# Nanobody variants against a Microviridae DNA binding protein

The target is a DNA binding protein from unclassified Microviridae.

Target sequence: MRTNIFSVYDSKALCYGVPFFMATVGAAVRAFQDVANDVNSVINRHPMDFVLYKIGEFDDEKGIVESLQPFISLGHGGDFVKPVSGVLKMTEGVK

Starting nanobody, numbered sequentially along the chain: QVQLVESGGGLVQAGDSLRLSCAASGRFFNLYYMGWFRQALGKEREFVAVISLSGRSTYYTDSVKGRFTISRDNAKNTVYLQMNSLKPEDTAVYYCARVLTSRPEDVTGEDDAGYWGQGTQVTVSS

The two are predicted to dock like this:
């Protein structure tokens, strides 16, 4: 069986995050979307700085990690951040 | 539900070392910037250190540079602060938090962090 390997590229740190494994691409996208919509995350605050990639696969029968070249972009944080209520668009400085 | 639990504080003498830990519950720890802040009695909570998703990028407030080291273990969902050459001025409640800016050199205070732990007291006697 093959397990998918993902990483989030951090364009301000200029590096990829620690790889993580998911059974499906859909599961990884959902996880990234959940964090991107968490107001207490850097990805919510700066969503265009982060890109979710599929970077490889793991074969559990052979114990082999295979890197994809090129990596497959699954989207920026901005592709998944849902708009906050339209009220948020009103300026905060209005008294 | 996310919880951040700091530990490792205590009473030490100037020049001693101490290691703080922040255990995070919840999912996807590796997708959050993490940091340490501190609050001395009668003062506002101030930035101490921040670490990026992978741990590769770290930033420190000037008063702790060269003495403190932030690190993370994503397999254990834990952030550490190694504090060396402690001074009485380091006496504070130390808080773990999620850091909300991808430009950690611009972190100034509480507005750049969200979701706080409960804190651990560090007291450095002369």
């Amino acid at each position: 069986m093959r397990t998918n390997i993902f990483s989030v590229y951090d364009s301000k740190a200029l590096c990829y995050g620690v790889p993580f494994f998911m059974a499906t691409v859909g599961a990884a996208v959902r996880a990234f979307q959940d964090v991107a919509n968490d107001v207490n995350s850097v990805i919510n605050r700066h969503p265009m700085d982060f890109v979710l990639y599929k970077i490889g696969e793991f074969d559990d029968e052979k114990g082999i990690v295979e890197s994809l070249q090129p990596f497959i972009s699954l989207g920026h944080g901005g592709d998944f951040v849902k708009p906050v209520s339209g009220v948020l668009k009103m300026t905060e400085g209005v008294k | 539900q996310v919880q951040l639990v700091e530990s490792g504080g205590g009473l030490v003498q100037a020049g001693d070392s101490l290691r703080l830990s922040c255990a995070a519950s919840g999912r996807f720890f590796n997708l959050y910037y993490m940091g340490w802040f501190r609050q001395a009695l009668g003062k506002e909570r101030e930035f101490v250190a921040v670490i990026s998703l992978s741990g590769r990028s770290t930033y420190y407030t000037d008063s702790v540079k060269g003495r403190f080291t932030i690190s993370r273990d994503n397999a254990k969902n834990t952030v550490y602060l190694q504090m060396n050459s402690l001074k009485p001025e380091d006496t504070a409640v130390y808080y773990c938090a999620r850091v909300l800016t991808s430009r950690p050199e611009d972190v100034t205070g509480e507005d750049d962090a969200g979701y706080w732990g409960q804190g651990t007291q560090v007291t450095v006697s002369s």

All structures are computed, and every change in binding is a model's prediction about the interface, not a measurement.

## 1. R98N

The CDR3 mutation R98N is predicted to be deleterious. The binder's R98 forms a salt bridge with target D38 and lies against N40, whereas the shorter, uncharged asparagine only hydrogen bonds to the N40 backbone. Binder Y115 gains a hydrogen bond to target D38, but this apparently cannot replace the charge pair.

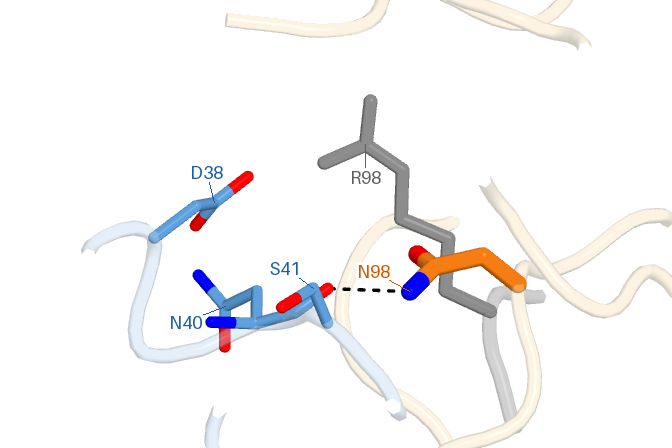
R98N beside target D38, N40 and S41, with the old side chain gray, the new one orange and target residues blue. Dashes in these pictures mark polar contacts in a single prediction; a bond that most other predictions lack is treated as absent in the text.

## 2. L31M

In CDR1, L31M is predicted to be beneficial. Leucine contacts target V8 and V35; methionine keeps these and also reaches F20 and F32. Its longer, flexible side chain probably fills this hydrophobic patch more completely. The variant becomes the parent.

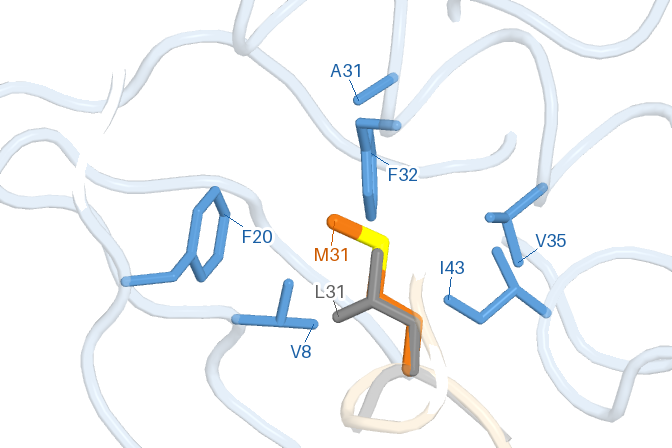
L31M with target V8, F20, F32 and V35.

## 3. T101A and G114A

Together, the CDR3 mutations T101A and G114A are predicted to be strongly deleterious. Binder A101 loses threonine's hydrogen bond to target H46, while A114 sits closer against target N40 than glycine does. The binder also gains hydrogen bonds from the L100 backbone to H46 and from Y115 to N40, so the contacts do not explain so large a loss.

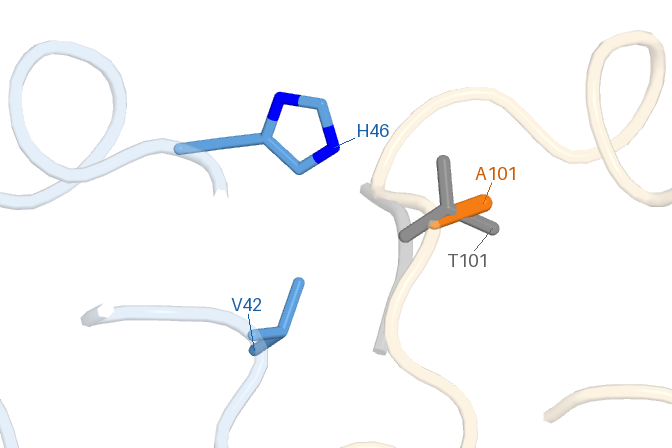
T101A with target V42 and H46.

## 4. Y32V and L53F

Pairing Y32V in CDR1 with L53F in CDR2 is predicted to be highly deleterious. Binder Y32 rests against target V35, D38 and S41 and hydrogen bonds to D38; valine holds no lasting contact. Binder F53 retains leucine's contacts with target V8 and F50 and adds V42 and I43, but binder M31 loses target F32. Removing tyrosine's ring and hydroxyl is a plausible cause, although crowding by phenylalanine may contribute.

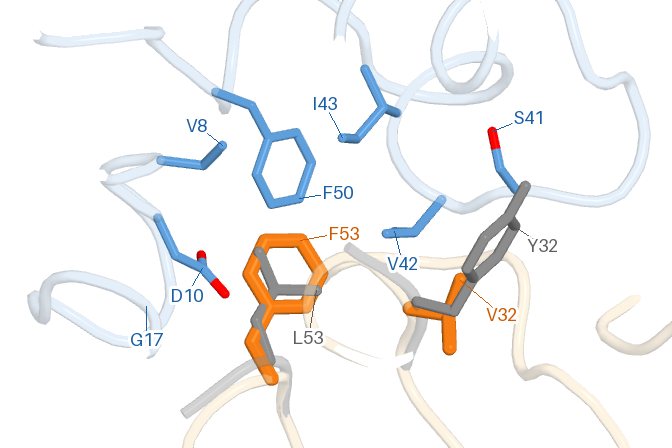
Y32V and L53F with target V8, S41, V42, I43 and F50.

## 5. Y32E and D112Y

Y32E with the CDR3 mutation D112Y is predicted to be strongly deleterious. The model cannot place this variant reliably, so only the parent's contacts offer clues. Glutamate would replace the binder's Y32 ring with a negative charge near target D38, and D112Y removes a salt bridge to target R45. Either could be costly.

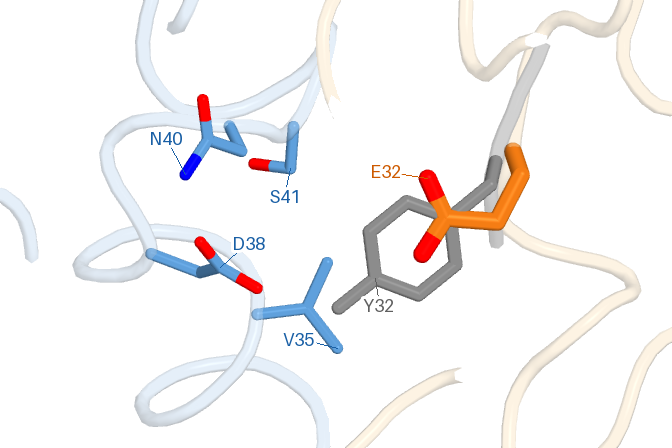
Y32E with target V35, D38, N40 and S41.

## 6. Y32N and V99F

The variant carrying Y32N and, in CDR3, V99F is predicted to be severely deleterious. Its binding mode is uncertain. Asparagine is probably too short to reproduce tyrosine's packing and hydrogen bond at target D38, while phenylalanine adds bulk where binder V99 only grazes target V42. Every replacement of Y32 so far fares badly, though each comes with another mutation.

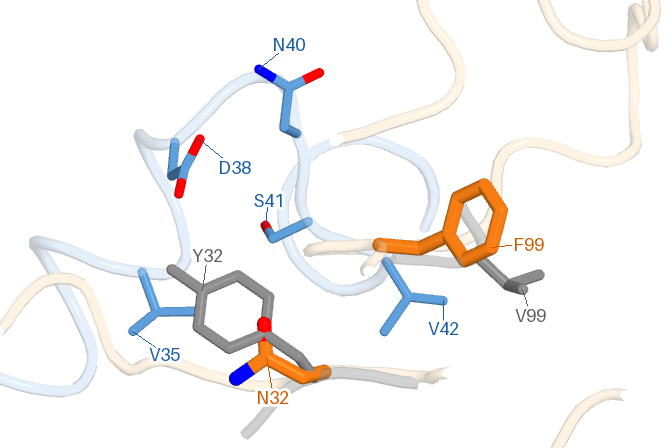
Y32N and V99F, laid onto the parent's pose, with target V35, D38, S41 and V42.

## 7. N30P and L53G

Combining N30P in CDR1 with L53G is predicted to be strongly deleterious, and no dependable complex emerges. Glycine removes the side chain that meets target V8 and F50. Binder N30 only brushes target V18 and F20, but proline could distort the loop that carries M31 and Y32.

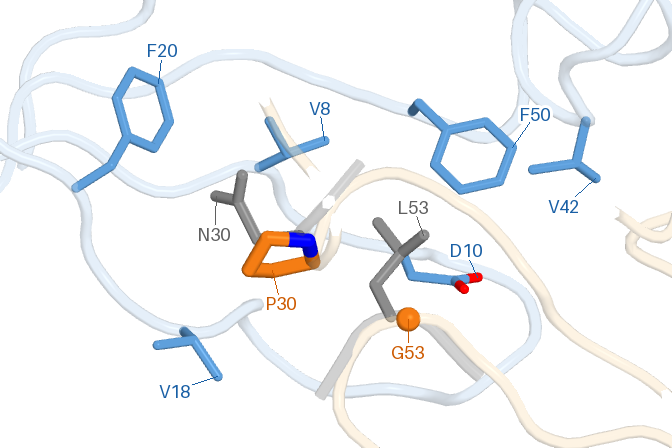
N30P and L53G with target V8, V18, F20 and F50.

## 8. Y33H and T101Q

Y33H in CDR1, together with T101Q, is predicted to be deleterious. Histidine keeps tyrosine's packing against target V42 and F50 but loses both packing and hydrogen bonding with D10. Glutamine preserves threonine's hydrogen bond to target H46. Elsewhere, binder L53 loses target V8, and the binder's D111 backbone loses its bond to target R45. Histidine's shorter reach may matter, but it is not tested alone.

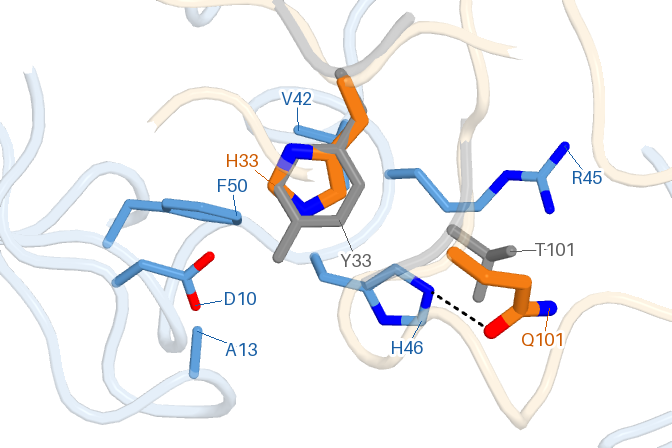
Y33H and T101Q with target D10, V42, H46 and F50.

## 9. Y33N and L100K

Y33N plus the CDR3 mutation L100K is predicted to be highly deleterious. The model finds no convincing placement. Asparagine lacks the ring that covers target V42 and F50 and may fall short of D10. Binder L100 lies along target N40, S41 and R45, where lysine would bring like charges together.

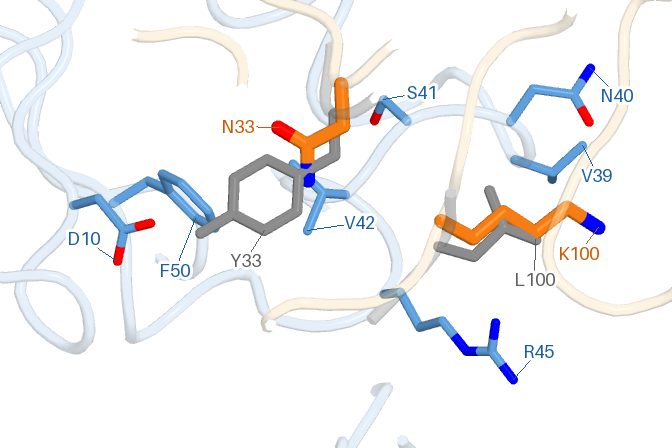
Y33N and L100K with target D10, N40, S41, V42, R45 and F50.

## 10. F28N

The CDR1 mutation F28N is predicted to be neutral. Asparagine contacts target A31 and V35 as phenylalanine does, suggesting that an aromatic ring is unnecessary here. The hydrogen bond from binder T101 to target H46 also disappears at no evident cost. The parent is retained.

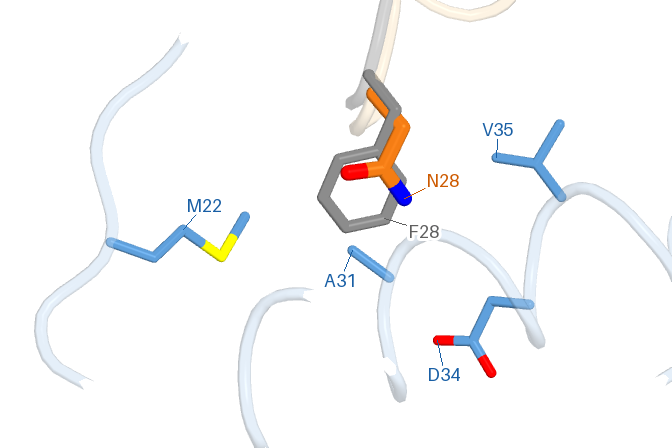
F28N with target M22, A31, D34 and V35.

## 11. Y33H and S57D

With S57D in CDR2, Y33H is predicted to be strongly deleterious. The complex is unresolved. Histidine may again miss target D10, and aspartate adds a charge where binder S57 only skims target A13. The loss exceeds that of variant 8, so the accompanying mutation probably matters.

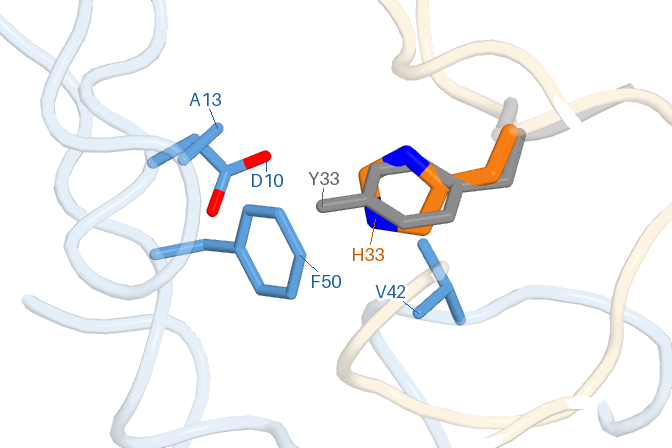
Y33H, laid onto the parent's pose, with target D10, A13, V42 and F50.

## 12. S54K and S57N

The CDR2 pair S54K and S57N is predicted to be severely deleterious, leaving the binder's position uncertain. In the parent, S54 sits against target G17 and S57 is marginally in contact with target A13. Larger side chains may not fit where the loop approaches the target so closely.

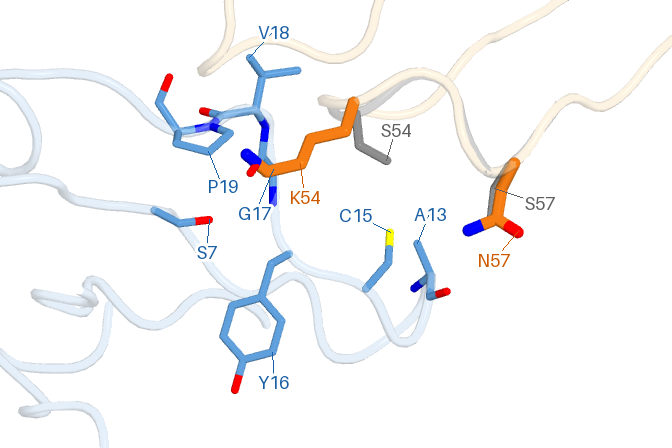
S54K and S57N, laid onto the parent's pose, with target A13, C15, G17 and V18.

## 13. F28N and S52L

F28N combined with S52L in CDR2 is predicted to be beneficial. Since F28N alone is neutral, S52L probably supplies the gain, at least in this combination. Yet leucine, like serine, only grazes target D10 and A13, so the effect may come from repositioning the loop. Binder L53 gains a backbone-to-backbone hydrogen bond with target V18, and binder S54 replaces R56 against target C15. The bond to target H46 from binder T101 gives way to one from the L100 backbone. Both mutations enter the parent.

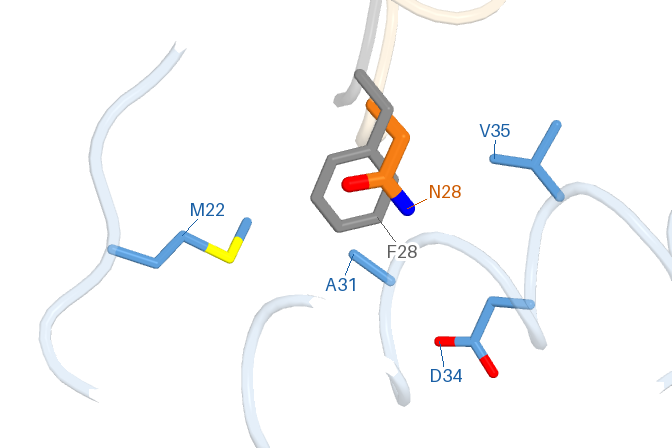
F28N with target M22, A31, D34 and V35.

## 14. G55S and S102L

G55S in CDR2 with S102L in CDR3 is predicted to be strongly deleterious. No reliable arrangement is found. Leucine cannot make the hydrogen bond that binder S102 forms with target D49, and it puts a nonpolar group beside that charge. Binder G55 has little contact with target V18, but may permit a turn that serine strains.

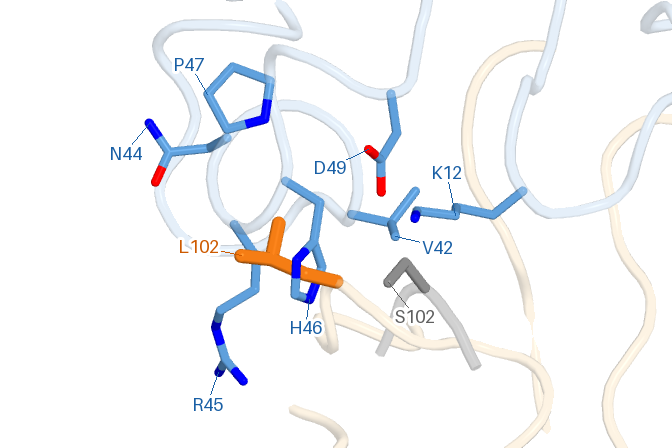
S102L, laid onto the parent's pose, with target K12, R45, H46 and D49.

## 15. L53Q and S54F

The adjacent mutations L53Q and S54F are predicted to be highly deleterious. Binder residue 53 leaves target V8 and F50 and loses its backbone bond with V18; glutamine instead contacts C15 and G17 and hydrogen bonds to the Y16 backbone. Binder residue 54 moves from target C15 to V18, and S102 loses contact with target H46. The loop appears to slip, exchanging hydrophobic packing for less useful contacts.

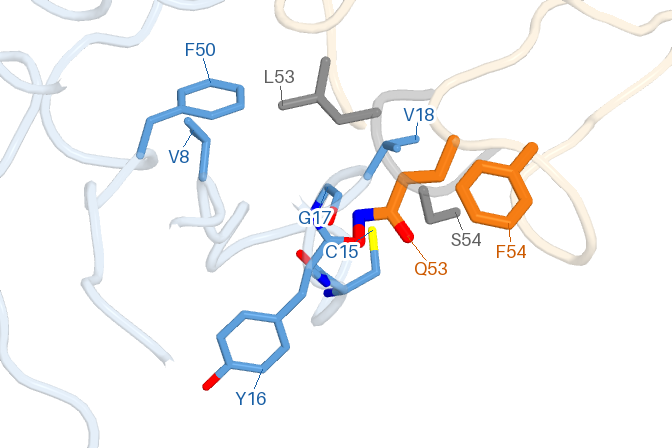
L53Q and S54F with target V8, C15, Y16, G17, V18 and F50.

## 16. S102N and Y115F

In CDR3, S102N with Y115F is predicted to be beneficial. Asparagine keeps serine's packing and backbone bond with target H46 and its hydrogen bond to D49, and adds a side-chain bond to H46. Phenylalanine lies against target N40 as tyrosine does, while the binder's L100 backbone loses its bond to H46. The amide's extra bonding is a plausible explanation, although neither mutation is isolated. Both are carried forward.

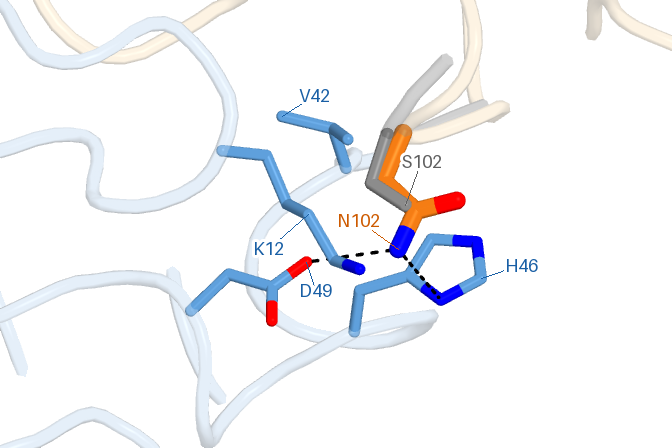
S102N with target K12, V42, H46 and D49.

## The final design

The best design carries F28N, L31M, S52L, S102N and Y115F. Its interface is modelled with confidence, and it is predicted to bind far better than the starting nanobody.

Final sequence: QVQLVESGGGLVQAGDSLRLSCAASGRNFNMYYMGWFRQALGKEREFVAVILLSGRSTYYTDSVKGRFTISRDNAKNTVYLQMNSLKPEDTAVYYCARVLTNRPEDVTGEDDAGFWGQGTQVTVSS

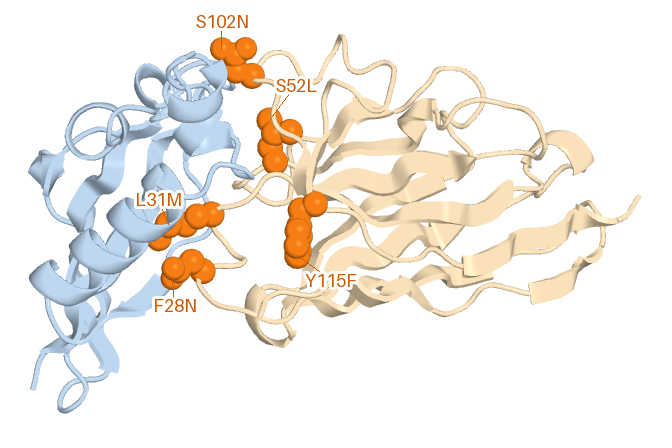
The final complex, with the target pale blue, the binder pale orange and side chains that differ from the start as orange spheres.

## What the target wants

The predictions favor hydrophobic packing bordered by matched polar groups. Binder position 31 prefers methionine against target V8, F20, F32 and V35, and position 98 favors arginine opposite target D38. These preferences rest on single mutations.

Paired mutations give less certain support for tyrosines at binder positions 32 and 33, which combine ring packing with hydrogen bonds to target D38 and D10, respectively. They also favor leucine at binder position 53 against target V8 and F50, leucine at 100 along target N40, S41 and R45, and a small polar residue, notably asparagine, at 102 beside target H46 and D49. Leucine at binder position 52 seems to help indirectly, while position 28 tolerates asparagine and 115 tolerates phenylalanine.

The predictions argue against shortening the binder's Y32 or Y33, removing the charge at 98, replacing L53, or enlarging S54. They also discourage like charges facing target D38 or R45, and a nonpolar side chain beside target D49.